Substitutions in an antibody Fv against a Microviridae nonstructural protein

This site on a nonstructural protein from Microviridae sp. poses a mixed chemical problem. Its helices, strands and loops present positive charges, amides and exposed backbone beside hydrophobic patches, so a binder must cover nonpolar surface without stranding polar groups.

Target: MQKVICSVRDITANVYSNPFTSQNVQTAMRDFAHACRDEASQLFKNPEDFQLFQLGTFDDDLGVIVGSEPKLVANATQFSLSKGE

Starting Fv: VH: DVQLQESGPSLVKPSQTLSLTCSVTGDSDTYDFWSWIRKFPGNRLEYMGYVEYDDDTYYNPSLKSRISITRDTSKNQYYLDLNSVTTEDTATYYCANQQLEYWGQGTLVTVSA VL: DIVLTQSPATLSVTPGNSVSLSCRASQSIYTALHWYQQKSHESPRLLIKYDEDRASGIPSRFRGRGRGTRFRLSINSVETEDFGMYFCQQSNLDPATFGGGTKLEIK

HC and LC denote the antibody's heavy and light chains, each numbered sequentially. Nothing was tested at the bench; all structures and effects on binding were computed. Each mutant was built on and compared with the baseline, the best design up to that point.

1. HC Y50L, in CDR-H2, scored below the baseline. Tyr50 had hydrogen-bonded to target Arg37, whereas the mutant could not be placed reliably on the target. Leucine has neither the hydroxyl nor the reach of tyrosine, and either loss may have mattered.

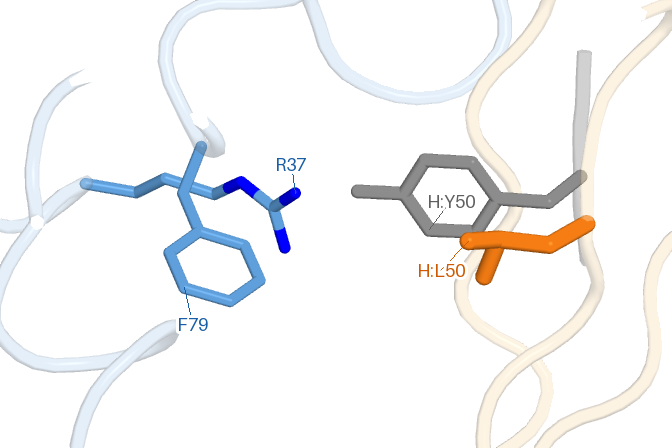
HC Y50L is shown near target Arg37 and Phe79, with the old side chain gray, the new one orange and target residues blue. In every panel, a dashed line is a polar contact in that particular model; some don't hold up in repeat predictions, and the text doesn't count them.

2. LC L93F and A96P, both in CDR-L3, came out about level with the baseline in the prediction and were not kept. Leu93 had only grazed target Thr77 and Ser80, while Phe93 packed against Thr77. Neither alanine nor proline at LC 96 made a persistent contact. Elsewhere, HC Tyr31 lost its packing on target Arg30, possibly offsetting the gain.

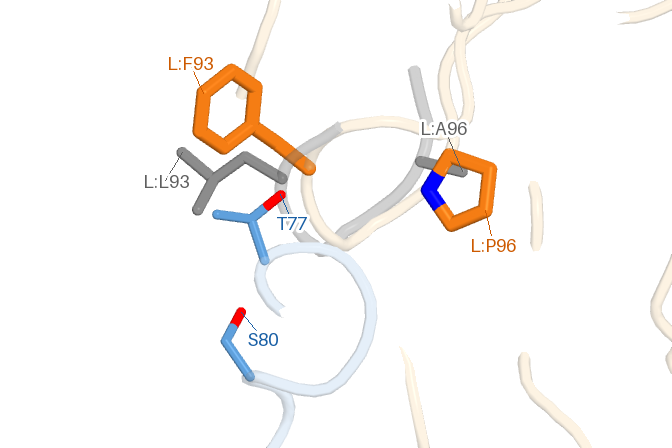
LC L93F and A96P are shown with target Thr77 and Ser80.

3. LC D94N, in CDR-L3, was predicted to destabilize the complex. Asp94 had packed against target Gln78 and Leu81 and hydrogen-bonded to the backbone of Ser80 and Leu81. The mutant's binding mode was uncertain. Asparagine is nearly the same size but neutral, suggesting that the carboxylate, a strong acceptor for backbone NH groups, suited this loop.

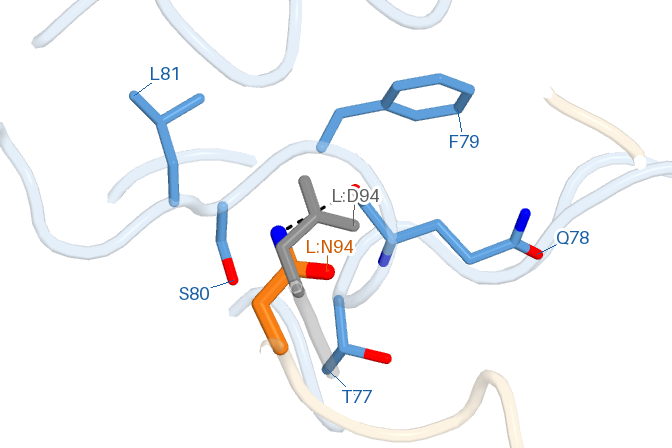
LC D94N is shown beside target Thr77 through Leu81.

4. HC Q99H with LC D94L came out behind in the prediction. Gln99, in CDR-H3, had rested against target Met29, and Asp94 had held the stretch around target Ser80. Histidine is less flexible than glutamine, and leucine's side chain cannot hydrogen-bond. With no dependable model of the complex, their effects could not be separated.

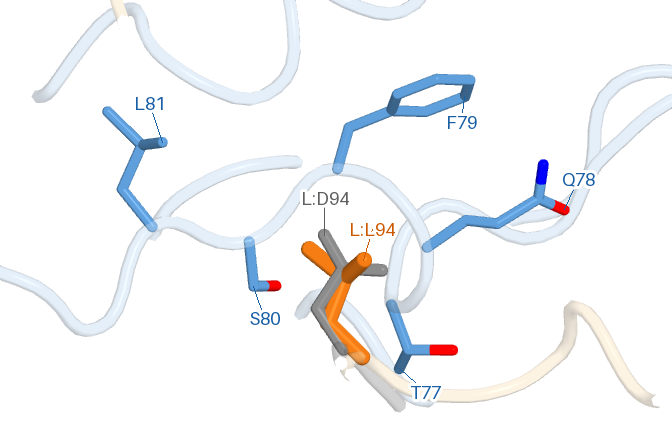
LC D94L is shown against target Thr77 through Leu81.

5. The pair HC Y50F and LC D53N scored below the baseline. One substitution removed the hydroxyl that bonded to target Arg37, and the other removed the CDR-L2 charge that paired with target Lys71. The mutant's placement was unclear. Both side chains roughly kept their shapes, pointing to polar chemistry at one or both positions.

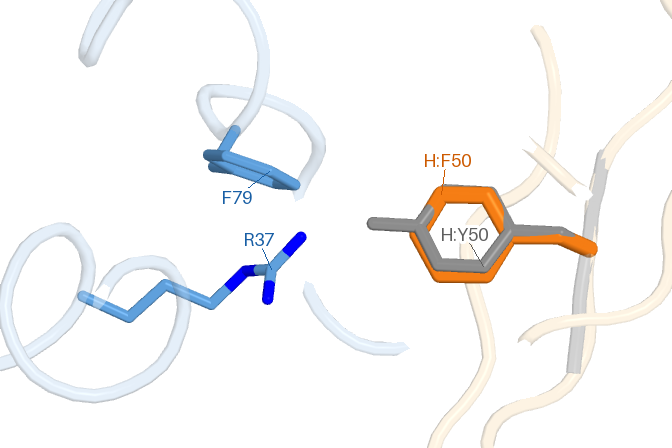
HC Y50F is overlaid on the baseline pose near target Arg37 and Phe79.

6. With HC Y58Q, in CDR-H2, the design fell behind in the prediction. Tyr58 had lain against target Arg37, Leu81, Ser82 and Lys83, and no convincing arrangement emerged with glutamine. A broad ring can support both leucine and the aliphatic stems of basic residues, which a flexible amide probably did less well.

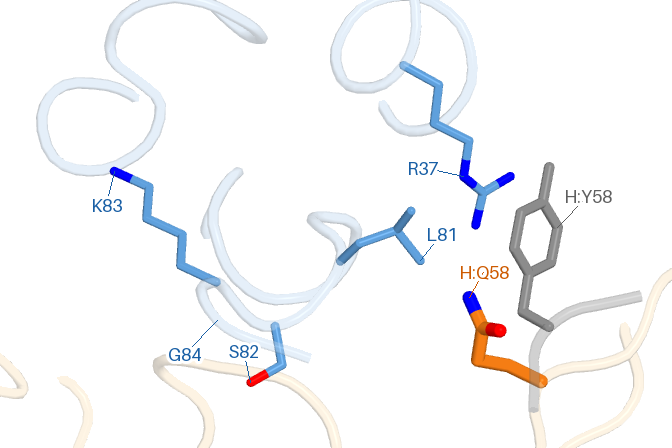
HC Y58Q is shown with target Arg37 and Leu81 through Gly84.

7. LC Y50F and D53Y, both in CDR-L2, were together predicted to destabilize the complex. Tyr50 had packed on target Leu72 and Val73 and hydrogen-bonded to the Val73 backbone, while Asp53 formed the salt bridge to Lys71. The mutant's orientation was unresolved. Losing either polar link to this strand, or adding bulk at LC 53, could have been responsible.

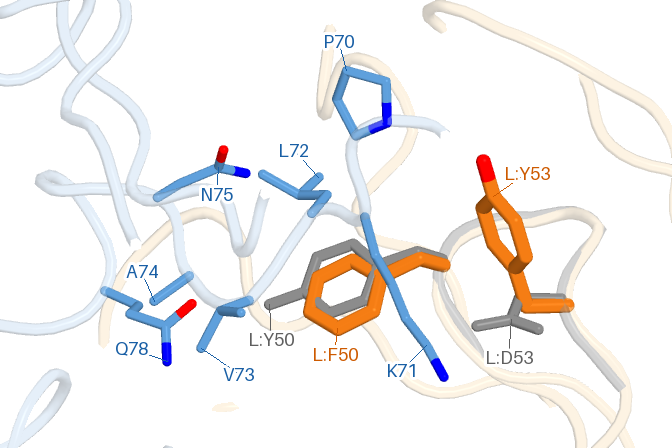
LC Y50F and D53Y are overlaid on the baseline pose beside target Pro70 through Asn75 and Gln78.

8. HC F33L, in CDR-H1, scored below the baseline. Phe33 had packed against target Arg30, and the leucine mutant yielded no trustworthy complex. Both side chains are hydrophobic, so the flat aromatic face, a good partner for arginine, may have been what counted.

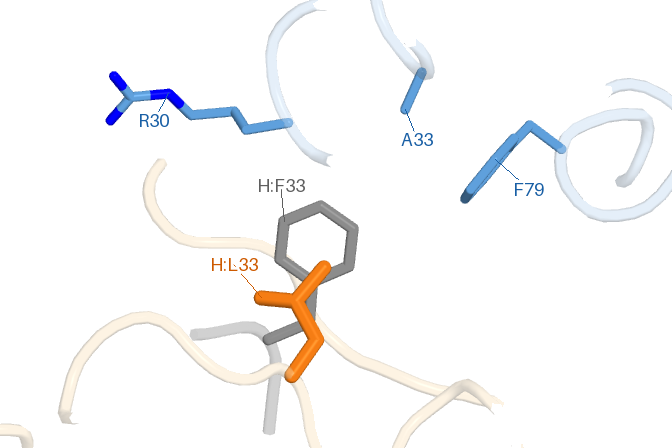
HC F33L is shown near target Arg30, Ala33 and Phe79.

9. LC T31W, in CDR-L1, came out behind in the prediction. Thr31 had only brushed target Leu72, so little direct contact was at stake. The large indole may have crowded the target strand, although the mutant's position was too uncertain to tell.

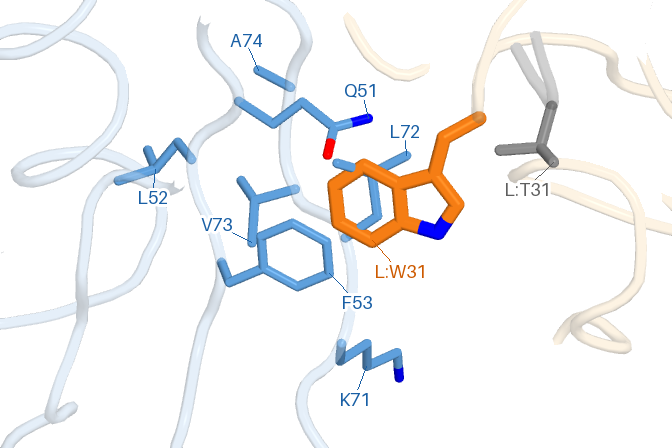
LC T31W is overlaid on the baseline pose near target Gln51 through Phe53 and Lys71 through Ala74.

10. HC Y58A was predicted to destabilize the complex, and no settled binding mode was found. Alanine removed the ring that had spanned target Arg37 and Leu81 through Lys83. Together with the glutamine result, this suggested a need for the ring's broad surface.

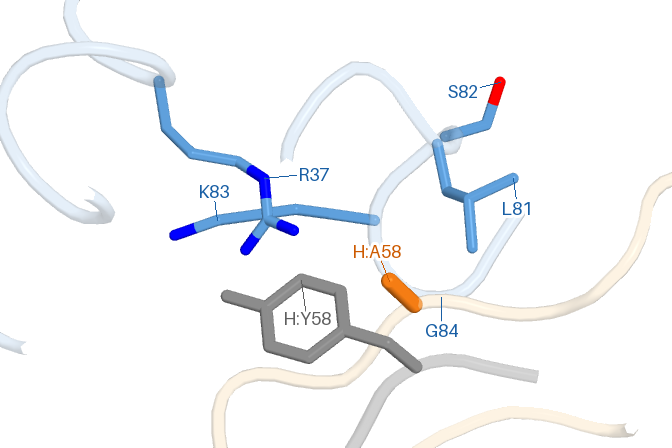
HC Y58A is shown with target Arg37 and Leu81 through Gly84.

11. HC D29N with LC Y30R scored above the baseline and replaced it. In CDR-H1, Asp29 had hydrogen-bonded to target Asn24 and packed on Gln26; Asn29 kept the packing and bonded to Gln26 instead. HC Asp32 also came to rest against Gln26. In CDR-L1, Tyr30 had scarcely reached target Glu48, whereas Arg30 hydrogen-bonded to the Glu48 backbone and to Thr77 and packed on Asn75. Arginine's length and multiple donors plausibly suited this polar patch, but neither substitution was tried alone, so the credit stayed with the pair.

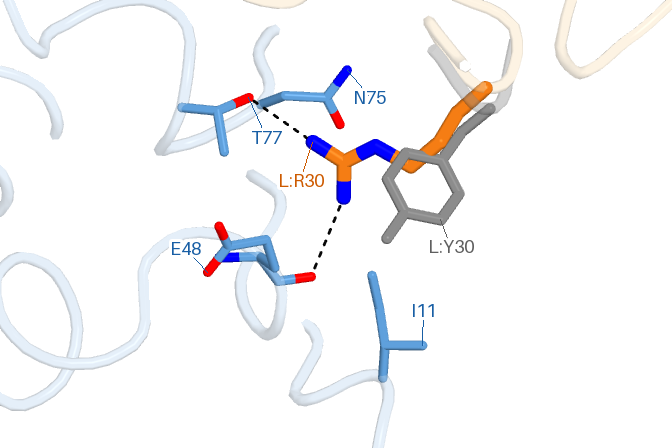
LC Y30R is shown with target Ile11, Glu48, Asn75 and Thr77.

12. HC Y58R with LC S91R scored far below the new baseline. The Tyr58 ring was again removed, this time putting a positive charge near target Arg37 and Lys83. In CDR-L3, Ser91, which had made only glancing contact with target Gln78, became much larger. Lost packing, repulsion and crowding were all possible, and no reliable structure distinguished them.

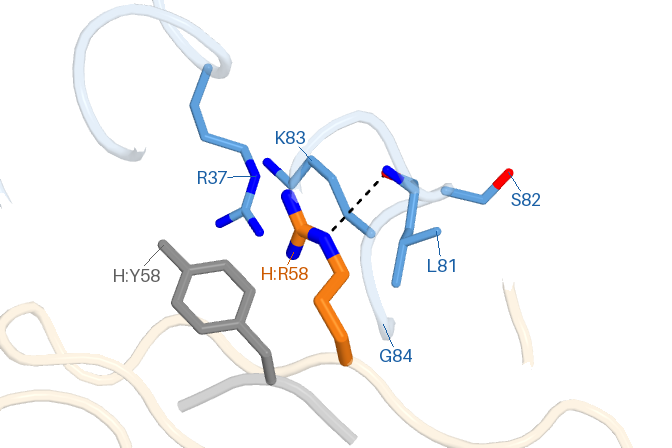
HC Y58R is shown with target Arg37 and Leu81 through Gly84.

13. HC Y31D, in CDR-H1, was predicted to stabilize the complex greatly and was carried forward. Tyr31 had simply packed on target Arg30. Asp31 formed a salt bridge with that arginine and a hydrogen bond to target Thr27, so matching the helix's charge and polarity probably drove the gain. Across the interface, the LC Asp94 backbone also gained hydrogen bonds to target Ser80 and the Gln78 backbone.

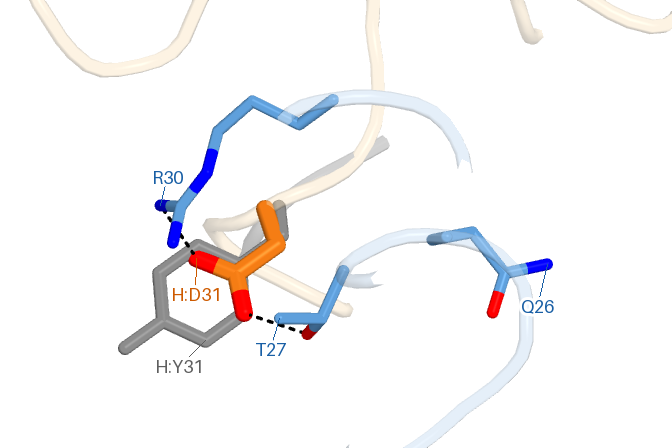
HC Y31D is shown with target Gln26, Thr27 and Arg30.

14. HC Y53F with LC D94L came out far behind in the prediction. At HC 53, in CDR-H2, both rings made only marginal contact with target Arg30. Leu94 still packed on target Gln78 but lacked Asp94's hydrogen bonds and its contact with Leu81. HC Phe33 gained packing on target Phe79, but HC Asp56 lost its packing and salt bridge with target Lys83, and HC Thr57 lost its backbone bond to Gly84.

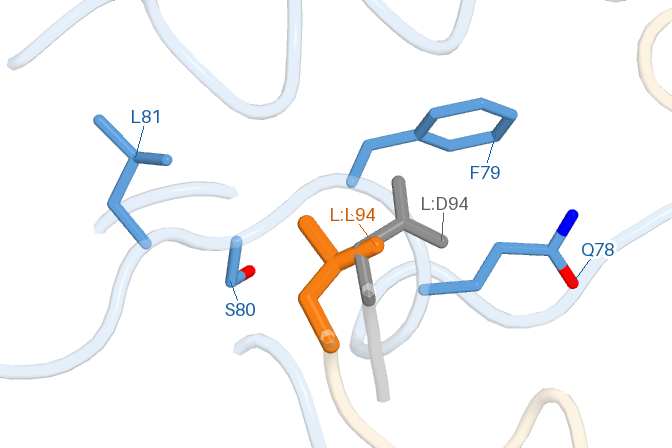
LC D94L is shown beside target Gln78 through Leu81.

15. LC D94L alone also scored far below the baseline, so it was sufficient for a large predicted loss. Leu94 packed on target Gln78 and Phe79, but the hydrogen bonds at this position vanished, as did the HC links to target Lys83 and Gly84. Gains by HC Asn29 on target Gln26 and LC Tyr50 on target Gln78 did not compensate. In line with the asparagine result, aspartate seemed to help hold the target's C-terminal loop where the HC could engage it.

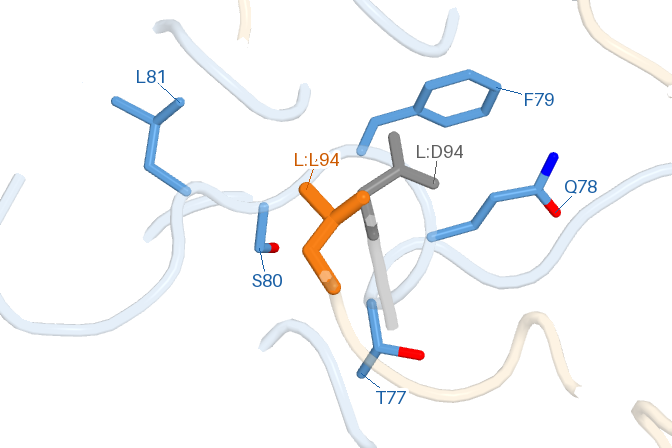
LC D94L is shown with target Thr77 through Leu81.

The best design overall was mutant 13, carrying HC D29N, HC Y31D and LC Y30R. It scored far above the starting Fv, and its interface was predicted with moderate confidence.

Final Fv: VH: DVQLQESGPSLVKPSQTLSLTCSVTGDSNTDDFWSWIRKFPGNRLEYMGYVEYDDDTYYNPSLKSRISITRDTSKNQYYLDLNSVTTEDTATYYCANQQLEYWGQGTLVTVSA VL: DIVLTQSPATLSVTPGNSVSLSCRASQSIRTALHWYQQKSHESPRLLIKYDEDRASGIPSRFRGRGRGTRFRLSINSVETEDFGMYFCQQSNLDPATFGGGTKLEIK

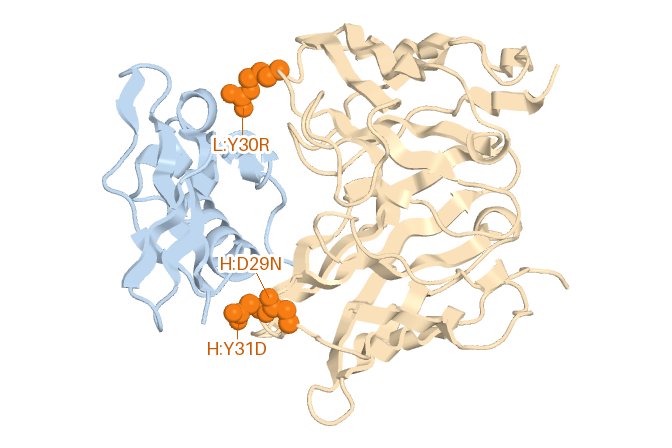
The final complex is shown with the target pale blue, the binder pale orange and the substituted side chains as orange spheres.

For this target, the predictions favored acids and aromatic rings facing the basic residues. Target Arg30 was best served by aspartate at HC 31 and phenylalanine at HC 33. Target Arg37 was met by HC Tyr50 and the untested HC Glu52, while HC Tyr58 bridged from it to the C-terminal loop. That loop favored aspartate at LC 94, with HC Asp56 and Thr57 engaging its far end. Asparagine at HC 29 and arginine at LC 30 were favored as a pair of hydrogen-bonding side chains. LC Tyr50 and Asp53 matched the strand at target Lys71 through Val73, though they were changed only in combinations. The predictions argued against neutralizing LC 94, removing the rings at HC 33, 50 or 58, and placing a bulky tryptophan at LC 31.